Biochemist: The target is a bacterial Rrf2 family transcriptional regulator.

Target sequence: MKISAQEEYGLRILIRIAGCKSATGMSIPQLSEAEGLSQTYVAKLTRLMRIEGFINSTPGNKGGYVLARPAETIVINQVLKALGGTMFDKEFCGFHAGNMNLCTHSVDCSARSLWQLIQYTLDQMLDKVTLHDLVNTEKESGKILASKFFI

Starting minibinder: QYYSEEEDEQEFRSIARDLRYALEYAEEARRSGSSASEEEEAAAFDREEIIEIFAELAAVRRRIGASGSELFDEVDRVYEELLDQLADYLRSSQ

A model of the two together, with the target as the first chain:
């Protein structure tokens, strides 16, 4: 299981925007410098997040991006799905099918039940995490996440 | 859903910015002639994405024009500049 580069960098950019106190937000050059990403890659990620309703542009020739809604209302599972989709979706077996382009158990597959359980478990966990939980130091975010899952 | 003139201008400028980054990157890669790394390829806007961005730009321009906004002349000037760059891109990429 891997988090894609687009998911990782998209989330990091969103956290940066959420942590910015300026009313004009963060610009593409500022985000590029902060994350060590090319300006075109930042533009691609910010465009995706704007279309998905997580950020809005701000006024000005060199305008930046701000959150479209409060960080407490931005669920991380929704962000990750917008950036990279579902890890174990119905197409997963299609990509790993054998020589006949079909899983040999396409109708009844015990491995598919395992993947569905894993995806359900990830969804249950990530649906409880908000962007607000991540706009902190690594230590503080770790404490917040632990409190939500390990009480 | 109703947009203010300021919201429409902001949307237009955001889309124009995306398109500029995409076209400038494509032009720079073409001039250099070097092979892109896997990360650079993942970062690049492809031809279909660039066309989609331009379609969004055109739609917002039409909305600004229909409203009778004082901003239309400036918006149209930027639009025409980017249309010229898009045309060059499409000729060079196909």
């Amino acid at each position: 299981m891997k988090i894609s580069a687009q998911e990782e960098y998209g989330l990091r950019i969103l956290i940066r925007i959420a942590g910015c106190k300026s009313a004009t937000g963060m610009s593409i050059p500022q985000l590029s410098e902060a994350e060590g990403l090319s300006q075109t890659y930042v533009a691609k990620l910010t465009r995706l997040m704007r279309i998905e309703g997580f950020i809005n542009s701000t006024p000005g020739n060199k305008g930046g991006y701000v959150l479209a809604r409060p960080a407490e209302t931005i669920v991380i599972n929704q962000v990750l799905k917008a950036l990279g989709g579902t890890m174990f979706d119905k197409e997963f077996c299609g990509f790993h099918a054998g020589n006949m382009n079909l899983c040999t158990h396409s109708v009844d597959c015990s491995a598919r039940s395992l993947w569905q359980l894993i995806q359900y478990t990830l969804d249950q966990m990530l649906d409880k995490v908000t962007l607000h939980d991540l706009v902190n130091t690594e230590k503080e975010s770790g404490k917040i996440l632990a409190s939500k899952f390990f009480i | 859903q109703y947009y203010s003139e300021e919201e429409d201008e902001q949307e237009f400028r955001s889309i124009a910015r995306d398109l500029r980054y995409a076209l400038e990157y494509a032009e720079e890669a073409r001039r250099s002639g070097s092979s892109a790394s896997e990360e650079e390829e993942a970062a690049a806007f492809d031809r279909e994405e660039i066309i989609e961005i331009f379609a969004e730009l055109a739609a917002v321009r039409r909305r600004i024009g229909a409203s009778g906004s004082e901003l239309f002349d400036e918006v149209d000037r930027v639009y025409e500049e980017l249309l010229d760059q898009l045309a060059d891109y499409l000729r060079s990429s196909q």

Structural biologist: Every structure and change in binding discussed here comes from computational prediction, not from laboratory measurement.

Biochemist: What does I53V do in the binder's third helix?

Structural biologist: It is computed to be neutral. Val53 rests against the target's Arg47 as Ile53 does, so the extra carbon seems dispensable. Elsewhere, binder Arg17 loses touch with target Ile28. The starting design remains the reference.

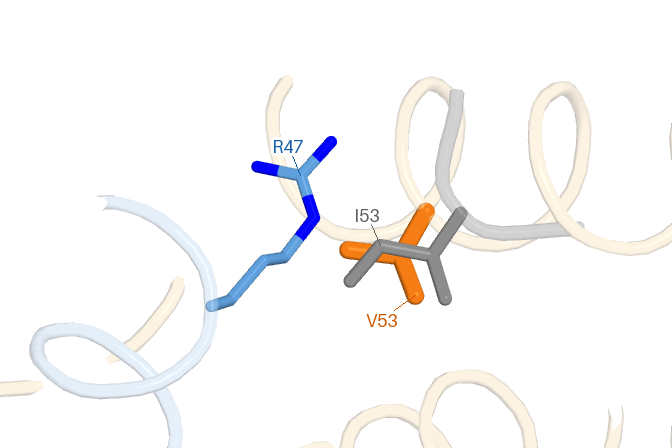
I53V beside target Arg47, with the old side chain in gray, the new one in orange and target residues in blue. Dashes in these pictures mark polar contacts in a single prediction; the discussion ignores those that don't recur across predictions.

Biochemist: And Y21H, in the first helix?

Structural biologist: The computed effect is negligible, so the reference stands. Tyr21 lies against the target's Ile28, Gln39 and Ala43 and hydrogen bonds to Gln39, whereas the smaller histidine keeps only Ile28. New hydrogen bonds may compensate: binder Tyr25 reaches Gln39, and binder Arg17 reaches the target backbone at Thr58 and Gly64.

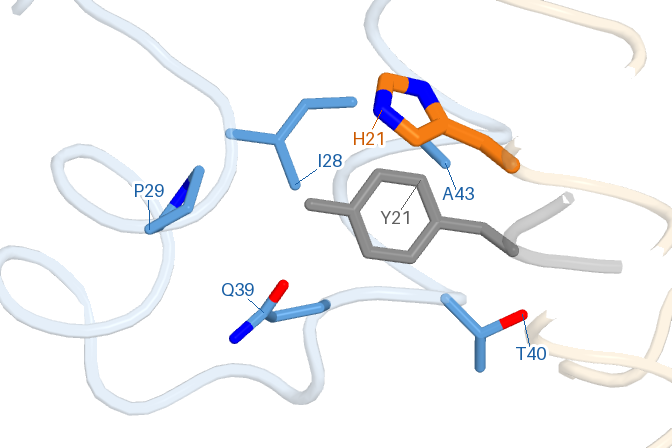
Y21H with target Ile28, Gln39 and Ala43.

Biochemist: How does R17I/E49I fare?

Structural biologist: The pair is computed to be unfavorable and is dropped. In the reference, Arg17 touches target Ile28 and hydrogen bonds to target Tyr65, while Glu49, in the third helix, forms a salt bridge with target Lys44. Isoleucine can make neither polar interaction. The variant has no reliable placement, and either substitution could be responsible.

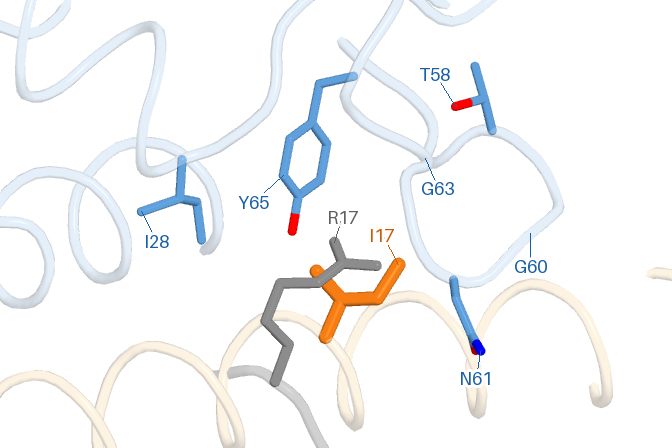
R17I near target Ile28, Thr58 and Tyr65.

Biochemist: What about A43Q, in the second helix?

Structural biologist: This one is computed to be favorable and becomes the reference. Alanine and glutamine both sit against the target's Tyr41. The longer side chain might cover the ring better, but the contacts themselves do not explain the gain.

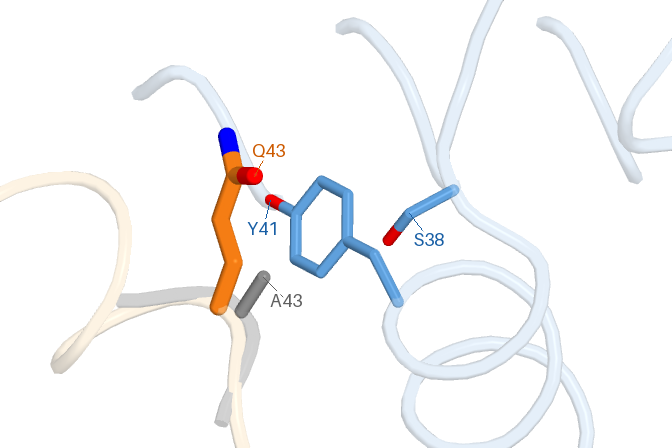
A43Q with target Ser38 and Tyr41.

Biochemist: What happens with R17F?

Structural biologist: It is computed to be strongly unfavorable, and we keep Arg17. No convincing complex emerges. Phenylalanine cannot reproduce arginine's hydrogen bond to target Tyr65, and a rigid, nonpolar ring may fit poorly beside target Ile28 and the nearby glycine-rich loop.

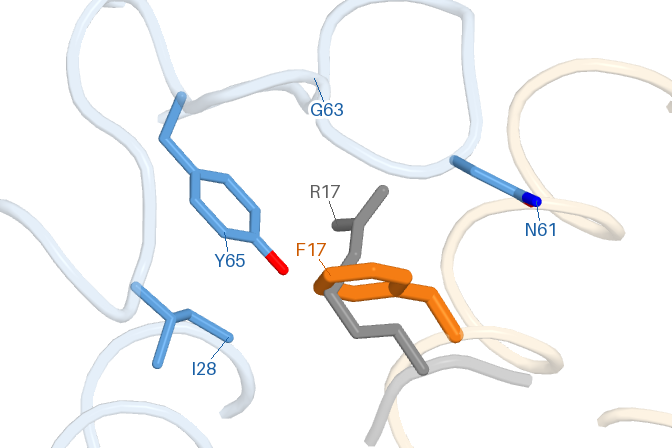
R17F among target Ile28, Asn61, Gly63 and Tyr65.

Biochemist: And the charge reversals E24R/E80R?

Structural biologist: Together they are computed to be favorable, and both are carried forward. Glu24 in the first helix has no lasting contact, but Arg24 donates a hydrogen bond to target Gln39. Binder Ser14 also shifts a hydrogen bond from target Arg50 to Ser57. Position 80, in the fourth helix, has no stable contact either way. That makes Arg24 the likelier contributor, though it is not tested alone.

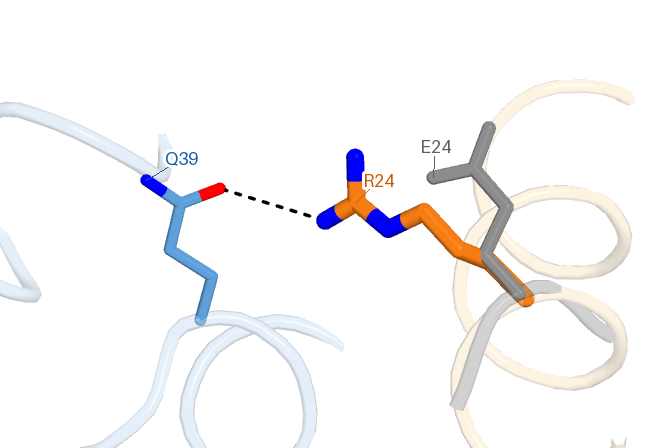
E24R beside target Gln39.

Biochemist: Where does R17E/S93T leave us?

Structural biologist: With a new reference, since the pair is computed to be favorable. Glu17 only grazes target Ile28 and Tyr65, giving up arginine's packing and hydrogen bond, and position 93, near the binder's end, engages the target as neither serine nor threonine. The contacts offer no explanation. An acid may suit a target face rich in lysine and arginine, and it keeps position 17 polar, unlike isoleucine or phenylalanine.

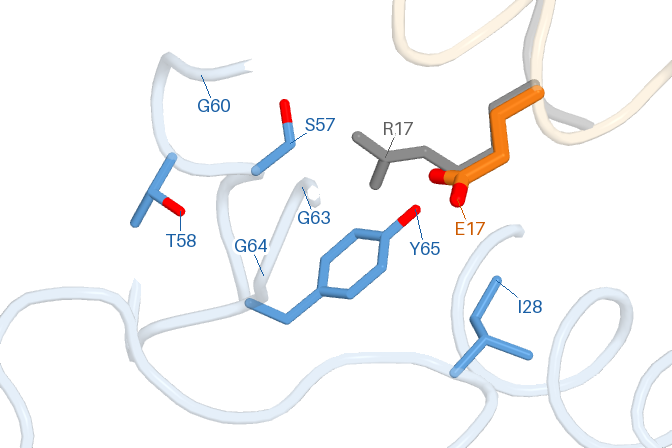
R17E with target Ile28, Tyr65 and neighboring residues.

Biochemist: What does Q10N/I53Y give?

Structural biologist: A result computed to be very unfavorable, so neither is kept. In the first helix, the shorter Asn10 touches target Pro59 but lacks glutamine's hydrogen bond to Ser57. Tyr53 still meets target Arg47 and adds a hydrogen bond to Arg50. However, binder Asp18 loses its packing and salt bridge with Arg47, and binder Ser14 no longer packs against Arg50. The bulky ring may disturb these arginines, although Asn10 could share the blame.

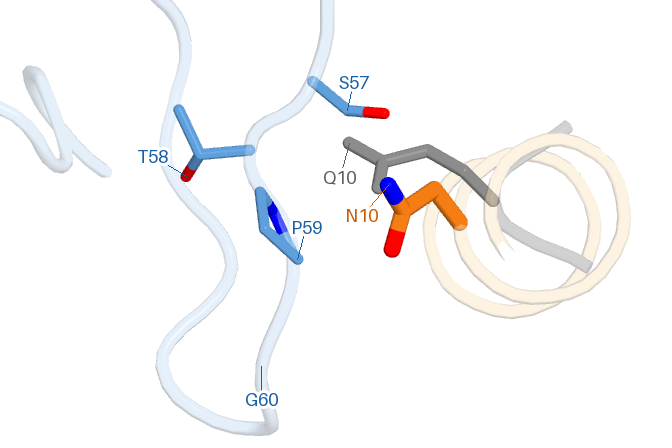
Q10N by target Ser57, Thr58, Pro59 and Gly60.

Biochemist: How about E49K?

Structural biologist: That substitution is computed to be highly unfavorable and is discarded. It replaces the salt bridge partner of target Lys44 with another positive charge, and the binder's position becomes uncertain. Lost attraction and added repulsion are the natural reading.

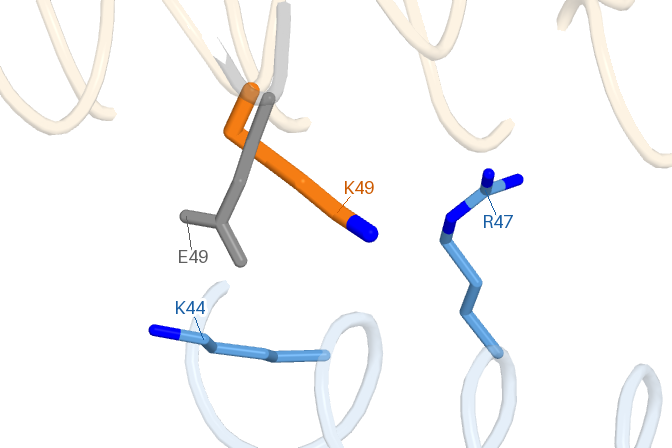
E49K laid onto the reference pose, with target Lys44 and Arg47.

Biochemist: What comes of D18I/Y25L, both in the first helix?

Structural biologist: The reference holds, because this variant is computed to be unfavorable. Asp18 forms salt bridges with the target's Arg47 and Arg50, while Ile18 merely packs against Ala43 and Arg47. Leu25 touches target Thr40 as tyrosine does. Binder Gln10 and Ser14 also rearrange their hydrogen bonds. Leaving the arginines without this acid is probably the main cost.

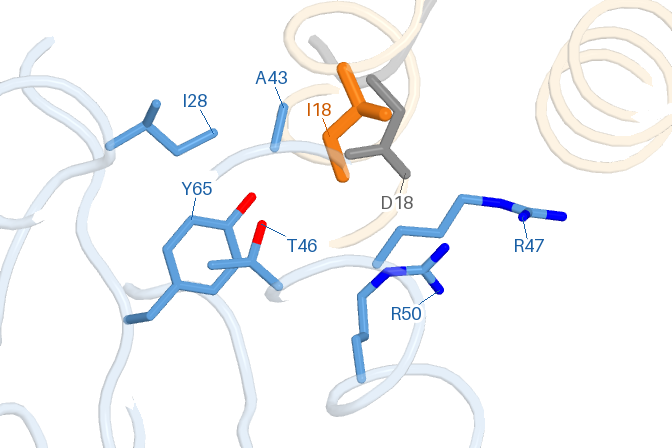
D18I with target Ala43, Arg47 and Arg50.

Biochemist: And Y25F/F45L?

Structural biologist: It is computed to be markedly unfavorable, and we leave it behind. Tyr25 lies on target Thr40, and Phe45, in the loop after the binder's second helix, spans target Ala43, Lys44 and Arg47. One substitution removes a hydroxyl and the other a broad ring that can cover long basic side chains. With no dependable pose for the variant, their effects cannot be separated.

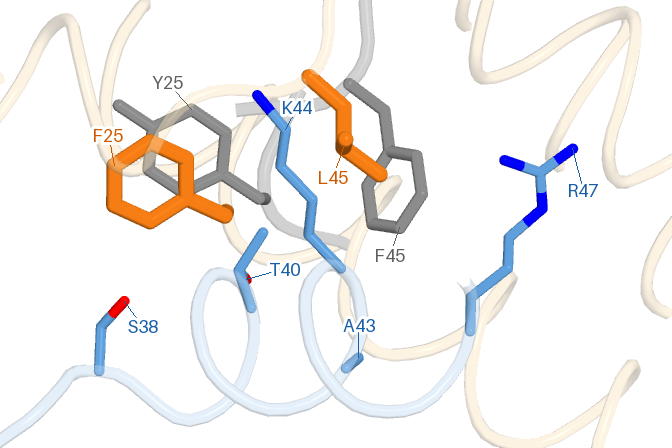
F45L and Y25F near target Thr40, Ala43, Lys44 and Arg47.

Biochemist: What is the prediction for Y21T/A22N?

Structural biologist: This pair is computed to be sharply unfavorable and is not retained. Tyr21 covers target Ile28, Gln39 and Ala43, and its neighbor Ala22 just brushes target Thr40. The variant cannot be placed with confidence. Since histidine is tolerated at 21, threonine may simply be too short to replace a ring, but asparagine might also crowd position 22.

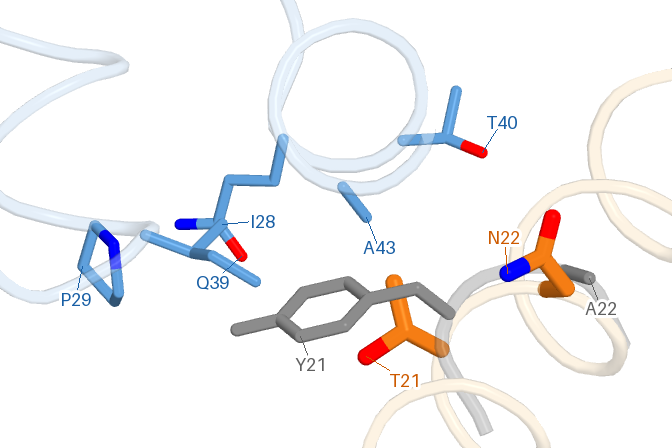
Y21T and A22N laid onto the reference pose, with target Ile28, Gln39, Thr40 and Ala43.

Biochemist: How does R24L/Q43F compare?

Structural biologist: It is computed to make little difference, so Arg24 and Gln43 stay. Phe43 reaches beyond target Tyr41 to Gln6, Lys44 and Leu45, and its backbone hydrogen bonds to Lys44 as that of binder Ala42 lets go. Leu24, meanwhile, forfeits the hydrogen bond to target Gln39. A gain at one site may cancel a loss at the other.

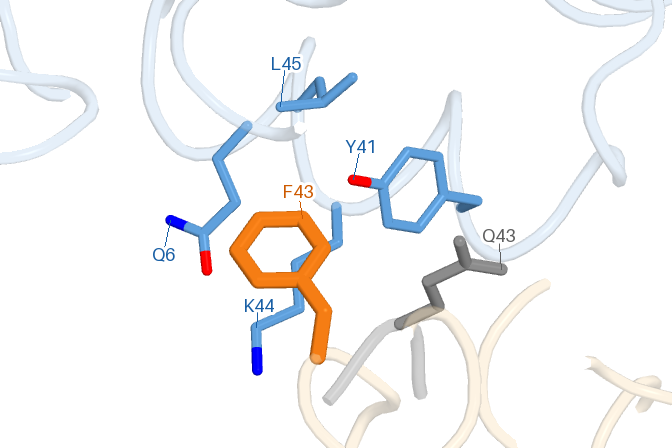
Q43F with target Gln6, Tyr41, Lys44 and Leu45.

Biochemist: What about S14T/Y25S?

Structural biologist: The combination is computed to be favorable and takes over as the reference. Thr14 keeps serine's contact with target Arg50 and hydrogen bond to Ser57, and now packs against Ser57 too, plausibly through its added methyl. Ser25 still touches target Thr40, which binder Tyr21 and Arg24 now also reach, perhaps because the bulky tyrosine is gone. Binder Arg13 gains a hydrogen bond to the backbone of target Gly60, while binder Phe45 loses Arg47. Either substitution could be driving the gain.

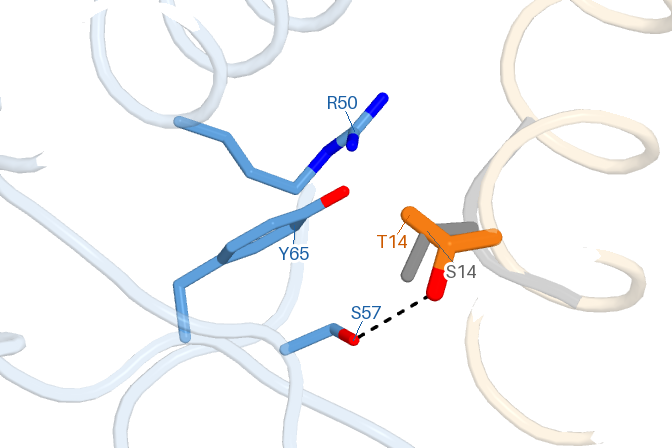
S14T with target Arg50, Ser57 and Tyr65.

Biochemist: And E49A/I53T, in the third helix?

Structural biologist: Those are computed to be strongly unfavorable together, leaving the reference unchanged. No trustworthy arrangement is found. Alanine cannot form Glu49's salt bridge with target Lys44, and threonine offers target Arg47 less nonpolar surface than Ile53. Since the similarly sized valine is tolerated at 53, I suspect the missing acid, though threonine's polarity may also matter.

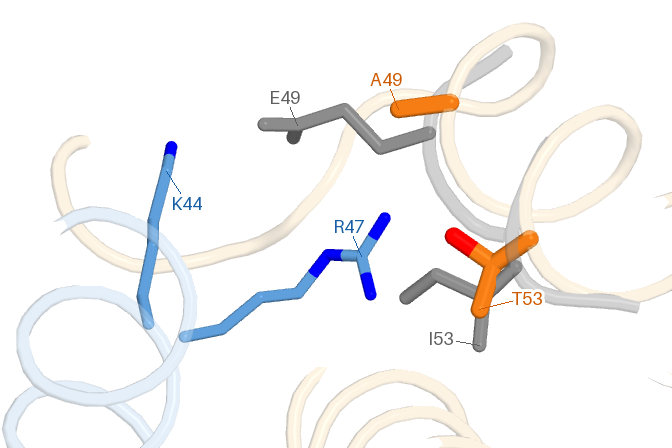
E49A and I53T laid onto the reference pose, with target Lys44 and Arg47.

Biochemist: What does Q10F/S25T do?

Structural biologist: Its computed effect is very unfavorable, and it is set aside. Phe10 lies along target Ser57, Thr58 and Pro59 but cannot supply glutamine's hydrogen bond to Ser57. Thr25 only skims target Thr40. Binder Arg13 loses its bond to Gly60, Thr14 its packing on Ser57, and Tyr21 trades packing against Thr40 for a backbone hydrogen bond. Both larger side chains may unsettle their neighbors.

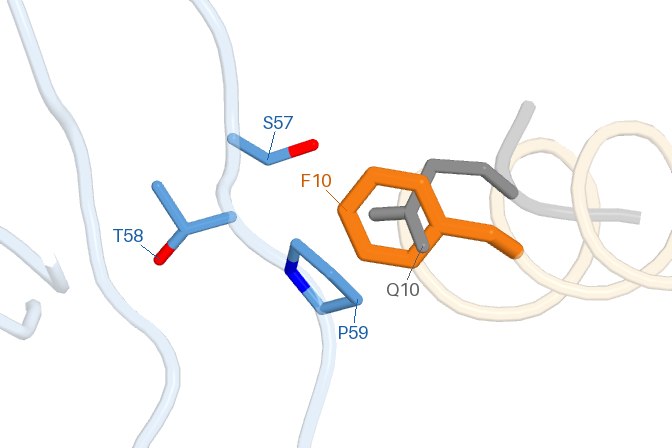
Q10F against target Ser57, Thr58 and Pro59.

Biochemist: And F45L/E49K?

Structural biologist: This variant is computed to be heavily unfavorable, so it is not adopted. It removes the ring lying on target Ala43 and Lys44, reverses the charge facing Lys44, and yields no well-defined complex. E49K is already strongly unfavorable alone, so we learn little about Leu45.

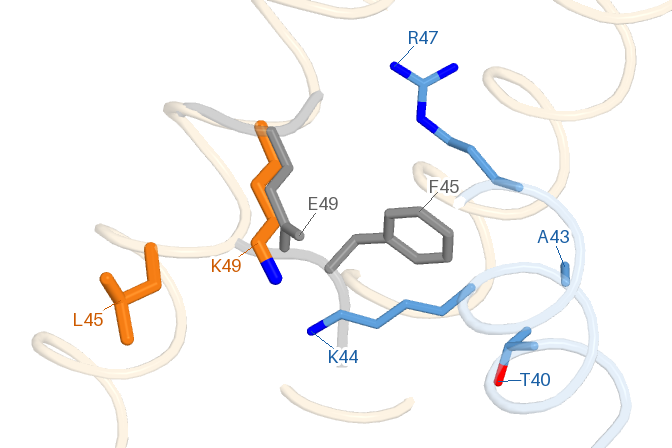
F45L and E49K laid onto the reference pose, with target Thr40, Ala43, Lys44 and Arg47.

Biochemist: Which design comes out best overall?

Structural biologist: The one carrying S14T/R17E/E24R/Y25S/A43Q/E80R/S93T. It is predicted to bind far better than the starting design, with a confidently modelled interface.

Final sequence: QYYSEEEDEQEFRTIAEDLRYALRSAEEARRSGSSASEEEEAQAFDREEIIEIFAELAAVRRRIGASGSELFDEVDRVYRELLDQLADYLRSTQ

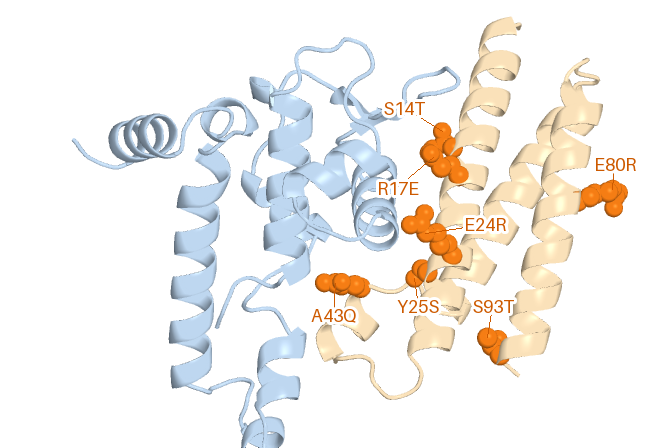
The whole final complex, with the target in pale blue, the binder in pale orange and side chains that differ from the start as orange spheres.

Biochemist: So what does this target want from a binder?

Structural biologist: The predictions favor acids facing its basic helix: binder Glu49 for Lys44, Asp18 for Arg47 and Arg50, and Glu56 for Arg47. Around them, they favor nonpolar packing, with Phe45 over the target's Ala43 and Lys44, isoleucine or valine at 53 against Arg47, and a ring at 21 by Ile28. Binder Gln43 suits target Tyr41, while the backbone of binder Ala42 and Ala44 holds Lys44.

Along the rest of the first helix, they favor polar side chains. Gln10 and Thr14 hydrogen bond to target Ser57, Arg13 to the Gly60 backbone, Arg24 to Gln39 and Glu28 to Thr40, with a small serine at 25 and glutamate at 17.

The clearest things to avoid are a positive charge at binder position 49 and phenylalanine at 17. On the weaker evidence of paired substitutions, the predictions also discourage removing the acids at 18 or 49, replacing Gln10, losing the rings at 21 or 45, and putting a bulky aromatic at 53.